The target is the archaeal 50S ribosomal protein L30.

Target sequence: MYAVIRIRGTVSVKPDTRKTLEYLNLRRANNLSIWPETNQFKKAIKKIEPMVTFGKIDEETLTKLIEKRGKMIEGKLDTKKIVAELKNGKSANEVGLVNCFTLSPPKKGFERKGVKKPYNLGGAYGDRKEKINELIMRMI

Starting nanobody, numbered sequentially along the chain: QVQLVESGGGLVQAGGSLRLSCAASGFSIEGASAAWYRQAPGKEREWVAAIYGSDSLIKYADSVKGRFTISRDNAKNTVYLQMNSLKPEDTAVYYCYVANDREYWGQGTQVTVSA

Predicted complex (target, then binder):
């Protein structure tokens, strides 16, 4: 299960990049969505990588994210049930969860080199692997 | 201005059909999740049907499976609920709900099914 956070907001982007961001429910800066690791997801993330940061979300972070920011399309929010179903391989859509979490800007900000440089060079964008969990916790 | 406007409600005899529309303005429904809810007099609002996000997964409440069909037309920015084989128990105010980074509710449209 990957979490993807949009970290650049008002920049004019190519129509194809905009469509991919909208497809992934990343319409504004600080929006987060969760996705299974599929070939379709991998292709989509490559198109938008300079606009986002992402990594594998762990159970503790997922539980807190849903508890604090979760919204339901169907039924009532039951954090324990939803987390259990997501652990069992169901998607956000399959469990009835709105697959967009509106987060606050991160406490202490992003990395020193900012949102226009990749994570591996001291910036914020791209694959941060398990470090996505620390970032999410500073934004909820 | 962001709005959801429902239409298509009315009075119909049991066994009849109605088609509800929910027109969105001020944002695109493509990639958003949408649902229909209903509230009968003296009862809590209940979920009826949903169409989810970019994969267009569709779900129905058991009480309407096989009779109701949710769909959307991205070109018209509209969500639909086709209601067939209507029963008096389907009498309610029907609400459109759309969610992406924000949540939007329509004002509701009355559906009345006479025996």
């Amino acid at each position: 299960m990957y979490a993807v956070i949009r970290i650049r907001g008002t920049v004019s982007v190519k129509p194809d990049t905009r469509k991919t961001l909208e497809y992934l429910n990343l319409r504004r800066a600080n929006n987060l969505s969760i996705w299974p690791e599929t070939n379709q997801f991998k292709k989509a993330i490559k198109k938008i990588e300079p606009m986002v940061t992402f990594g594998k979300i762990d159970e503790e972070t997922l539980t807190k994210l849903i508890e604090k920011r979760g919204k339901m399309i169907e039924g009532k929010l039951d954090t324990k049930k939803i987390v259990a179903e997501l652990k069992n391989g169901k998607s956000a859509n399959e469990v009835g969860l709105v697959n967009c979490f509106t987060l606050s800007p991160p406490k202490k900000g992003f990395e020193r080199k900012g949102v226009k440089k990749p994570y591996n060079l001291g910036g914020a964008y791209g694959d941060r692997k398990e470090k996505i969990n620390e970032l999410i916790m500073r934004m909820i | 201005q962001v709005q959801l406007v429902e239409s298509g409600g009315g009075l119909v005899q049991a066994g009849g059909s109605l088609r509800l529309s929910c027109a969105a303005s001020g944002f695109s429904i493509e990639g958003a999740s949408a649902a229909w809810y209903r509230q009968a007099p003296g009862k809590e609002r209940e979920w009826v049907a949903a169409i989810y996000g970019s994969d267009s997964l569709i779900k129905y409440a058991d009480s309407v499976k096989g009779r109701f069909t949710i769909s959307r037309d991205n070109a018209k920015n509209t969500v639909y609920l086709q209601m067939n084989s209507l029963k008096p128990e389907d009498t309610a105010v029907y609400y459109c709900y759309v969610a992406n980074d924000r949540e939007y509710w329509g004002q509701g449209t009355q559906v009345t099914v006479s025996a």

All structures, and every gain, loss or neutral effect described here, are computational estimates rather than measurements.

Problem: Binder Ser33, in the CDR1 loop, rests against target Ile73. Determine whether the S33R variant is predicted to retain, exceed or fall short of the binding of the starting design, our baseline.

Solution: It falls far short. No reliable bound arrangement emerges, so the arginine's contacts are unknown. A long, charged side chain probably fits poorly where a small one meets a hydrophobic residue. Ser33 stays.

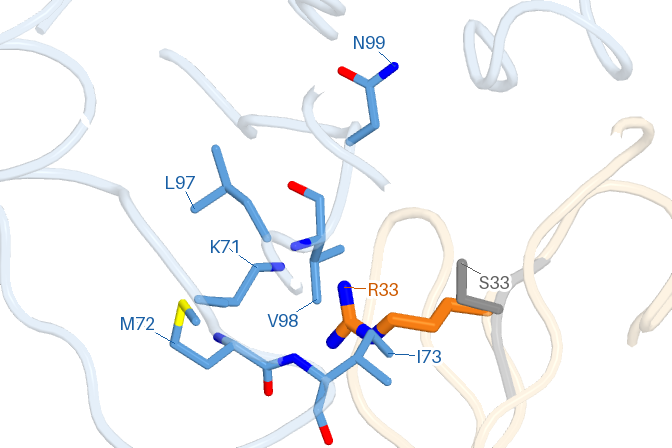
S33R overlaid on the baseline pose near target Ile73 and Val98, with the old side chain gray, the new one orange and target residues blue. Here and below, any dashes link polar atoms that lie close in one sampled model; the text follows the consensus of the predictions, so the two can differ.

Problem: Binder Asn100, in CDR3, lies against target Arg27. What would you expect N100M to do to the strength of binding, if anything?

Solution: Weaken it, according to the prediction. Methionine still meets Arg27, but binder Ser54 loses its hydrogen bond to the backbone of target Tyr23. The longer side chain may nudge the binder out of position. The baseline stands.

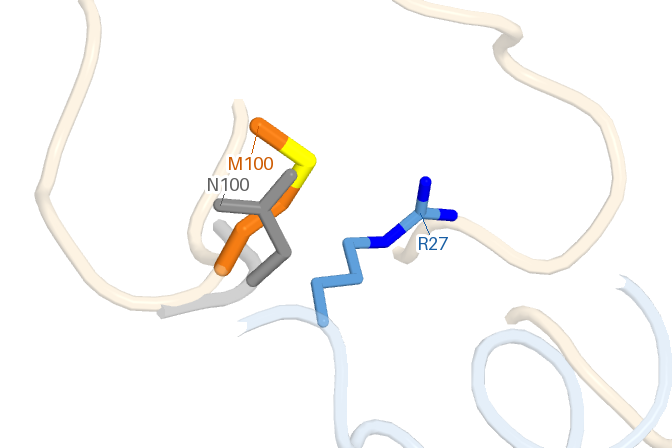
N100M beside target Arg27.

Problem: Binder Tyr52, in CDR2, contacts target Ile73, Glu74, Asn93 and Gly96, and hydrogen-bonds to Glu74. Gain, loss or no change from Y52D?

Solution: A large predicted loss, with the binder no longer placed convincingly. Aspartate removes a broad aromatic surface and would put a negative charge near Glu74, and either could be costly. Tyr52 is kept.

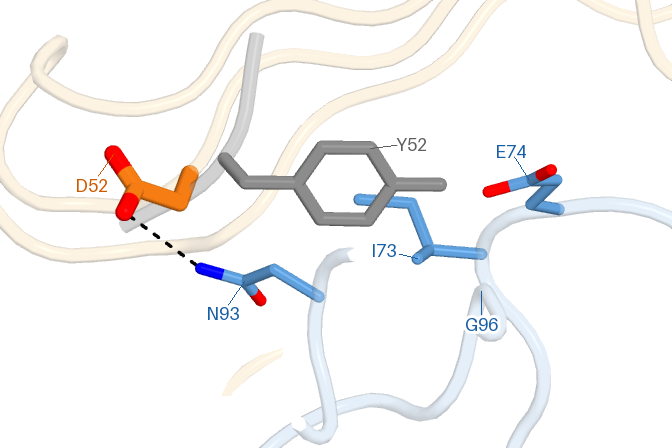
Y52D with target Ile73, Glu74, Asn93 and Gly96.

Problem: Binder Lys59, in CDR2, lies along target Glu74 and Glu94, forms a salt bridge with Glu74, and hydrogen-bonds to the backbones of target Asn93 and Glu94. Describe the predicted binding consequence of K59L.

Solution: Decline. It is a steep one, and the bound structure becomes uncertain. Leucine offers neither a charge nor a side-chain hydrogen-bond donor, so it probably leaves this acidic patch without a partner. The edit is dropped.

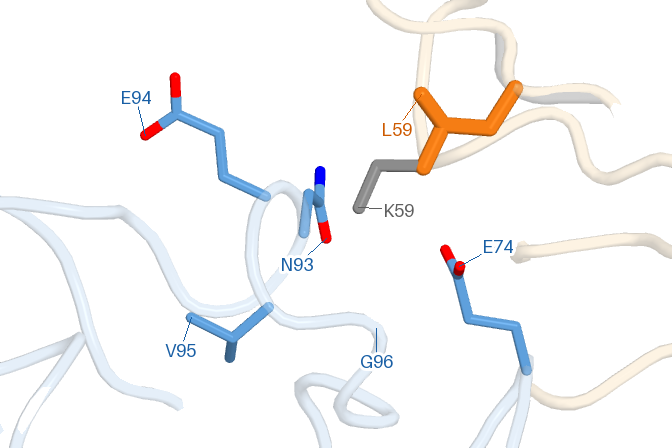
K59L overlaid on the baseline pose near target Glu74, Asn93 and Glu94.

Problem: Binder Tyr97, in CDR3, presses against target Ile73. Could Y97D give the binder a tighter hold on the target?

Solution: No, the predicted hold is far looser, and there is no dependable complex to inspect. A short, charged group that prefers water is likely a poor replacement for a ring covering isoleucine. Tyr97 remains.

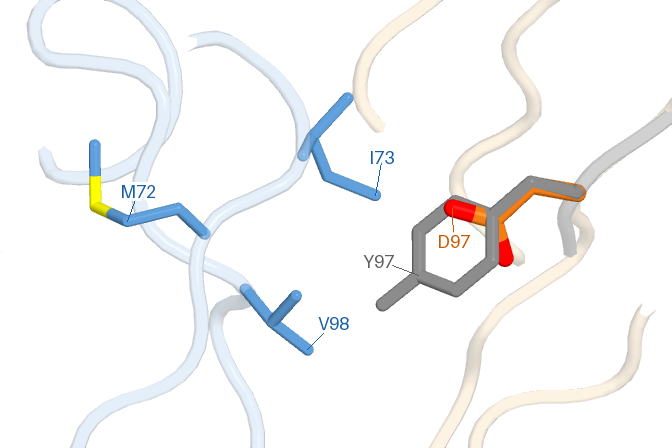
Y97D overlaid on the baseline pose near target Met72, Ile73 and Val98.

Problem: Binder Leu57, in CDR2, sits against Asn93 and Glu94 in a target helix. Determine whether the L57I variant retains, exceeds or falls short of the baseline's computed binding.

Solution: It exceeds it. Isoleucine touches the same two residues. Elsewhere, binder Asp55 now packs against target Asn93, and binder Glu103 gains a salt bridge with target Lys71. In exchange, binder Ser33 eases away from target Ile73, while target Glu74 loses its hydrogen bond from binder Tyr52 and its packing with binder Lys59.

Branching closer to the backbone may seat the binder better on the helix, though these mixed changes point to no single cause. L57I joins the baseline.

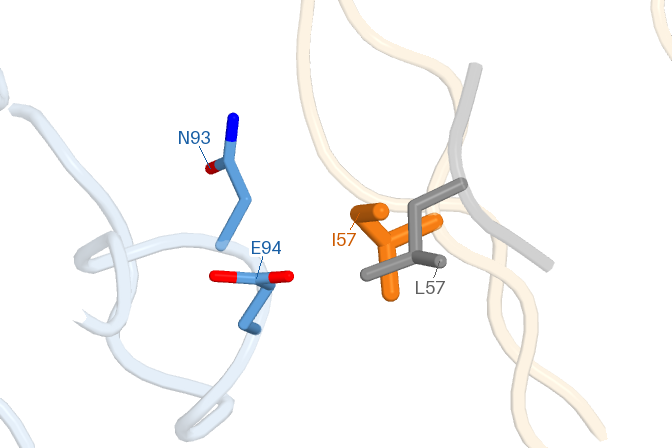
L57I beside target Asn93 and Glu94.

Problem: In CDR1, binder Phe27 leans on target Arg27, while binder Gly31 only grazes target Glu22, Tyr23 and Asn25. What would you expect F27L+G31Y to do to binding, if anything?

Solution: Strengthen it, by the computed estimate. Leu27 keeps the contact with Arg27, and Tyr31 lies against the helical Glu22 and Tyr23. Target Arg27 gains a salt bridge with binder Asp101 and swaps a backbone hydrogen bond from binder Ser28 for one from binder Gly26. Binder Ser54 loses both its packing and its hydrogen bond with Tyr23.

A ring filling the space beside the helix is a plausible benefit, but neither edit is tested alone. Both are carried forward.

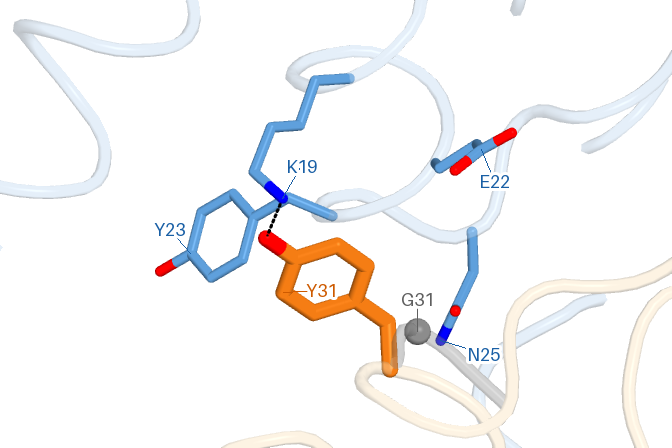
G31Y with target Lys19, Glu22, Tyr23 and Asn25.

Problem: Binder Ser33 now makes only glancing contact with target Ile73 and Asn93. Gain, loss or no change from S33P?

Solution: Essentially no change is predicted. Pro33 and binder Ala35 both settle against Ile73, and binder Asn100 adds a backbone hydrogen bond to target Lys71. Compact proline seems to fit where arginine does not, yet the added contacts bring no clear advantage. The baseline keeps serine.

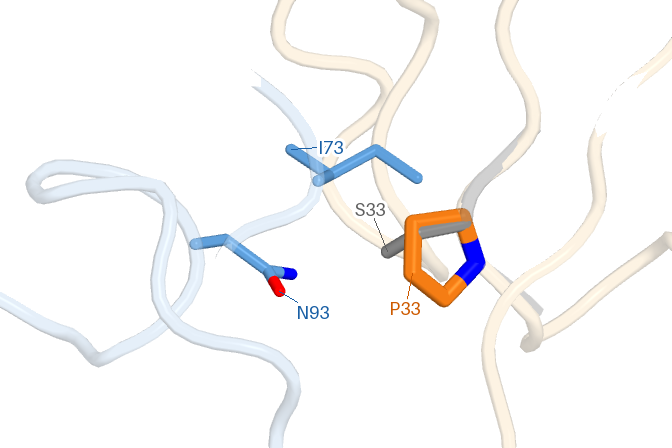
S33P beside target Ile73 and Asn93.

Problem: In the current baseline, binder Asn100 merely brushes target Asn25, Arg27, Val98 and Cys100. Sum up the predicted effect of N100T on binding.

Solution: Improvement. Thr100 packs against Arg27. Binder Ser28 recovers its backbone hydrogen bond to that arginine, which gives up its contacts with binder Gly26, Leu27 and Asp101. Asp101 instead packs against target Arg28, and binder Ser54 returns to target Tyr23.

Methionine also reaches Arg27 but fares worse, in an earlier baseline, so the benefit may come from threonine's short, branched shape. N100T is carried forward.

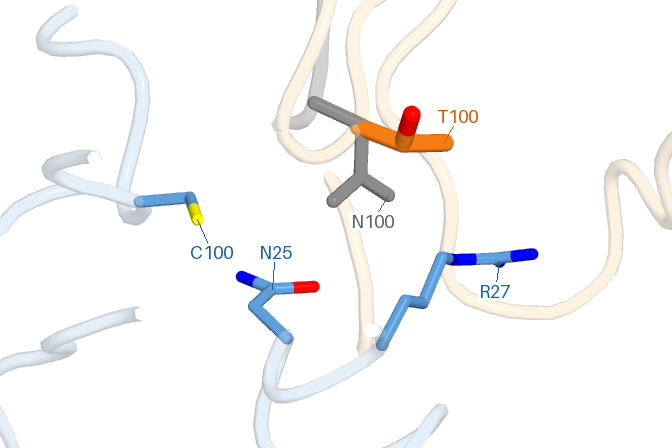
N100T with target Asn25, Arg27 and Cys100.

Problem: Binder Ala32, in CDR1, scarcely reaches target Arg27. Could A32P tighten the binder's hold?

Solution: No, the modelled hold is looser. Proline only skims target Asn25. Binder Asp101 regains a salt bridge with Arg27, but binder Ser28 and Asp55 lose their hydrogen bonds to target Arg27 and Asn93, respectively, and binder Ser54 leaves target Tyr23. Proline's constrained backbone may distort the loop and shift its neighbors. Ala32 stays.

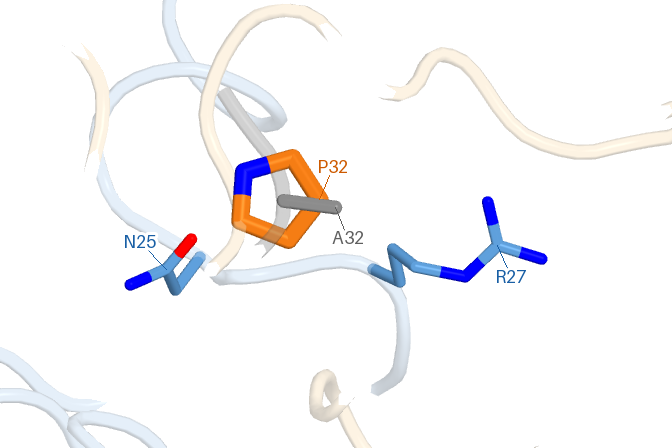
A32P near target Asn25 and Arg27.

Problem: Binder Ala35, in CDR1, lightly touches target Ile73. Binder Asp101, in CDR3, packs and forms a salt bridge with target Arg28, and makes a backbone hydrogen bond to target Thr102. Determine whether A35F+D101Y is expected to retain, exceed or fall short of the baseline's binding.

Solution: It falls short by a wide margin, leaving no trustworthy bound structure. Phenylalanine may crowd Ile73, and tyrosine cannot supply the salt bridge, but the damage cannot be assigned to either edit alone. Neither is kept.

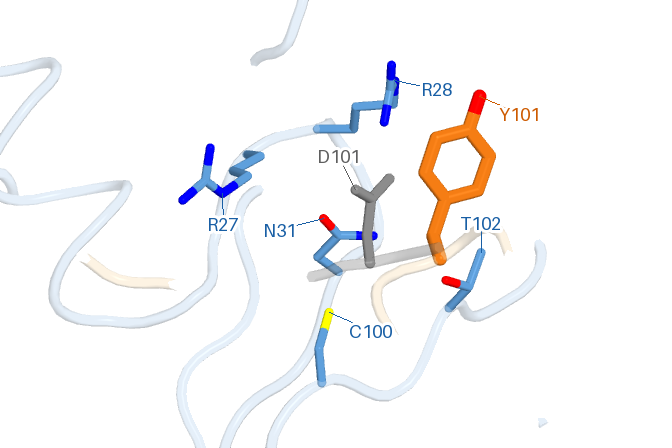
D101Y overlaid on the baseline pose near target Arg27, Arg28 and Thr102.

Problem: Binder Ala34, in CDR1, has no consistent contact with the target. What, if anything, would you expect A34S to do to binding?

Solution: Probably nothing, as the prediction is about the same. Serine finds no steady partner on the target either, which likely explains why this small change matters so little. The baseline is unchanged.

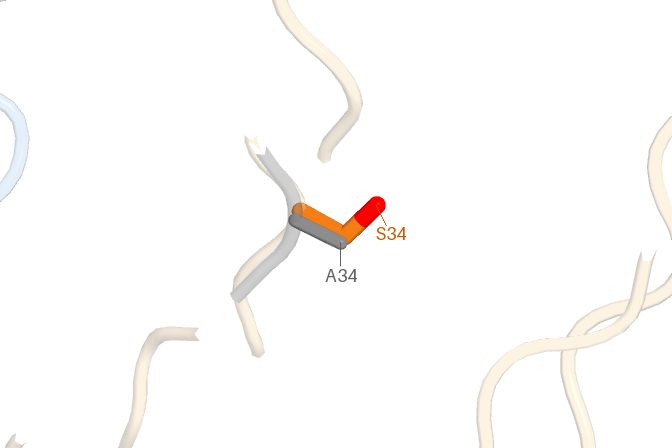
A34S, with no target residue close enough to be drawn.

Problem: Binder Ser33 sits at the fringe of target Ile73 and Asn93, while binder Tyr52 covers both of them and target Gly96. Gain, loss or no change from S33D+Y52T?

Solution: A predicted loss. Asp33 makes only faint contacts, and Thr52 reaches Ile73 and Asn93 but no longer Gly96. The salt bridges from binder Lys59 to target Glu74 and from binder Glu103 to target Lys71 disappear, as does the packing of binder Ala99 against target Val98. The missing ring, the new charge beside a hydrophobic patch, or both could be responsible. The pair is set aside.

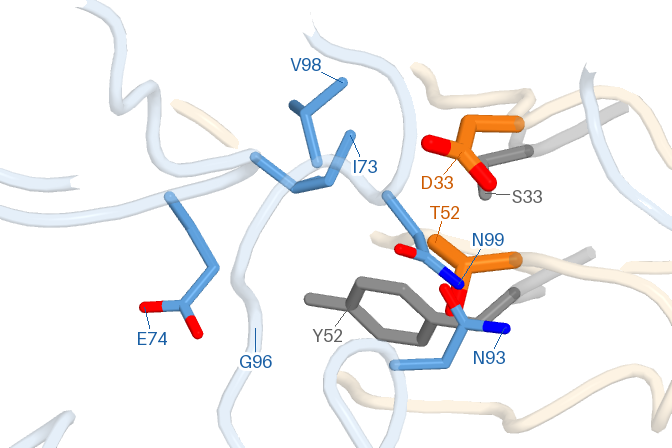
S33D+Y52T with target Ile73, Asn93, Gly96 and Val98.

Problem: Binder Lys59 currently has a salt bridge with target Glu74 and a hydrogen bond to the backbone of target Glu94. Describe the predicted binding consequence of K59R.

Solution: None. Arginine preserves both interactions, packs against both glutamates and adds a hydrogen bond to the backbone of target Asn93. Taken with the leucine result, this suggests that a positive hydrogen-bond donor is what counts, and lysine already provides one. Lys59 remains.

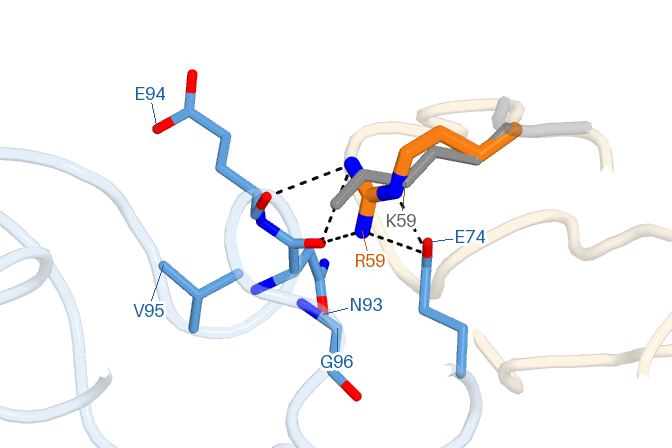
K59R with target Glu74, Asn93 and Glu94.

Problem: Binder Tyr31 rests on target Glu22 and Tyr23, and binder Gly53, in CDR2, just reaches target Asn93. Could Y31F+G53Q give a tighter hold?

Solution: No, a looser hold is predicted. Phe31 keeps the same partners, while Gln53 packs against target Tyr23 and Trp35 and hydrogen-bonds to the Tyr23 backbone. However, binder Ser54 and Tyr97 lose their packing with target Tyr23 and Ile73, respectively, and binder Asp55 loses its hydrogen bond to Asn93.

Making room for glutamine may displace more useful contacts, although the lost tyrosine hydroxyl could also matter. Both edits are dropped.

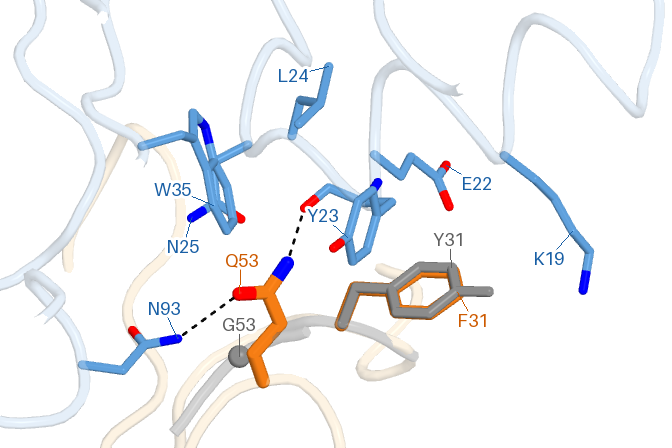
Y31F+G53Q with target Glu22, Tyr23, Trp35 and Asn93.

Problem: Binder Glu30, in CDR1, forms a salt bridge with target Lys19 and a backbone hydrogen bond to target Arg27. Determine whether E30W retains, exceeds or falls short of the baseline's modelled binding.

Solution: It falls short. Tryptophan keeps the backbone bond and lies against Lys19, but that packing apparently does not repay the loss of the charge pair. Glu30 is kept.

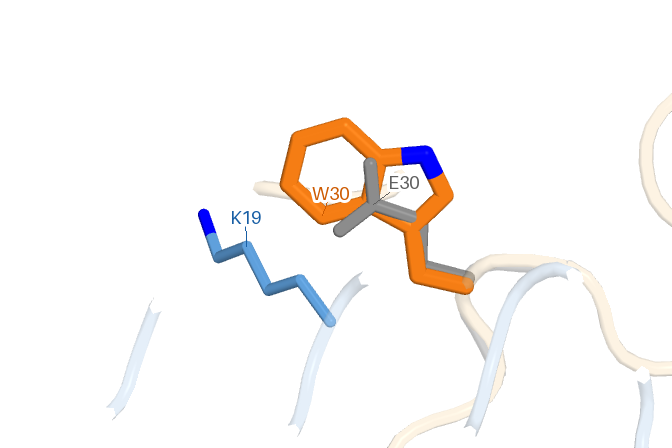
E30W beside target Lys19.

Problem: Binder Tyr97 still presses against target Ile73. What would you expect Y97N to do to the strength of binding?

Solution: Weaken it greatly, the prediction says. Asn97 has no lasting contact with the target, and binder Glu103 loses its salt bridge with target Lys71. Since neutral asparagine and charged aspartate both do badly, the missing ring is the likelier common cause. Tyr97 stays.

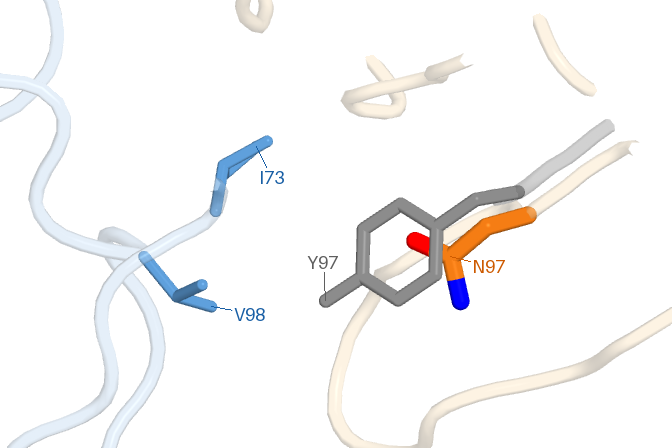
Y97N near target Ile73 and Val98.

The best design overall carries F27L+G31Y+L57I+N100T. It has a confidently modelled interface and is predicted to bind far better than the starting nanobody.

Final sequence: QVQLVESGGGLVQAGGSLRLSCAASGLSIEYASAAWYRQAPGKEREWVAAIYGSDSIIKYADSVKGRFTISRDNAKNTVYLQMNSLKPEDTAVYYCYVATDREYWGQGTQVTVSA

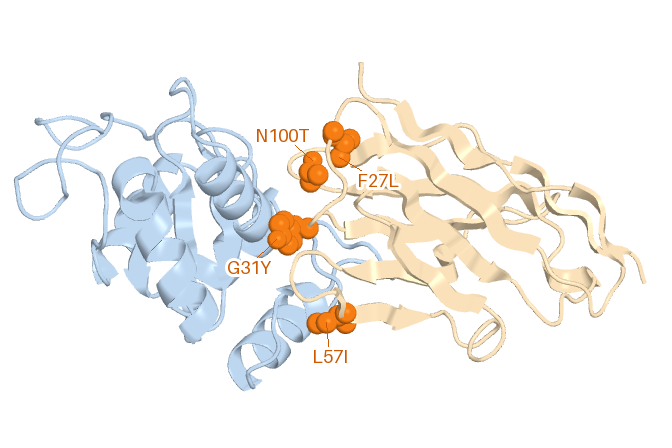
The whole final complex, with the target pale blue, the binder pale orange and the side chains that differ from the start as orange spheres.

The predictions favor a binder that covers target Ile73 with large aromatic side chains at positions 52 and 97, and meets target Glu74 with lysine or arginine at 59. They also favor acidic residues facing the target's basic ones. The clearest case is binder Glu30 with target Lys19, while the pairings of binder Asp101 with target Arg28 and binder Glu103 with target Lys71 have only indirect support. In the framework, binder Tyr37 and Trp47 contact target Ile73 and Glu74, though their importance is untested.

Around these anchors, the preferred binder residues are isoleucine at 57 against target Asn93 and Glu94, threonine at 100 against target Arg27, and tyrosine at 31 against target Glu22 and Tyr23, introduced together with leucine at 27. The predictions argue against small polar replacements for the rings at 52 and 97, uncharged replacements at 30 and 59, arginine at 33, methionine at 100 and proline at 32. Added bulk at 35 or 53 also deserves caution, although each is tried only alongside another edit.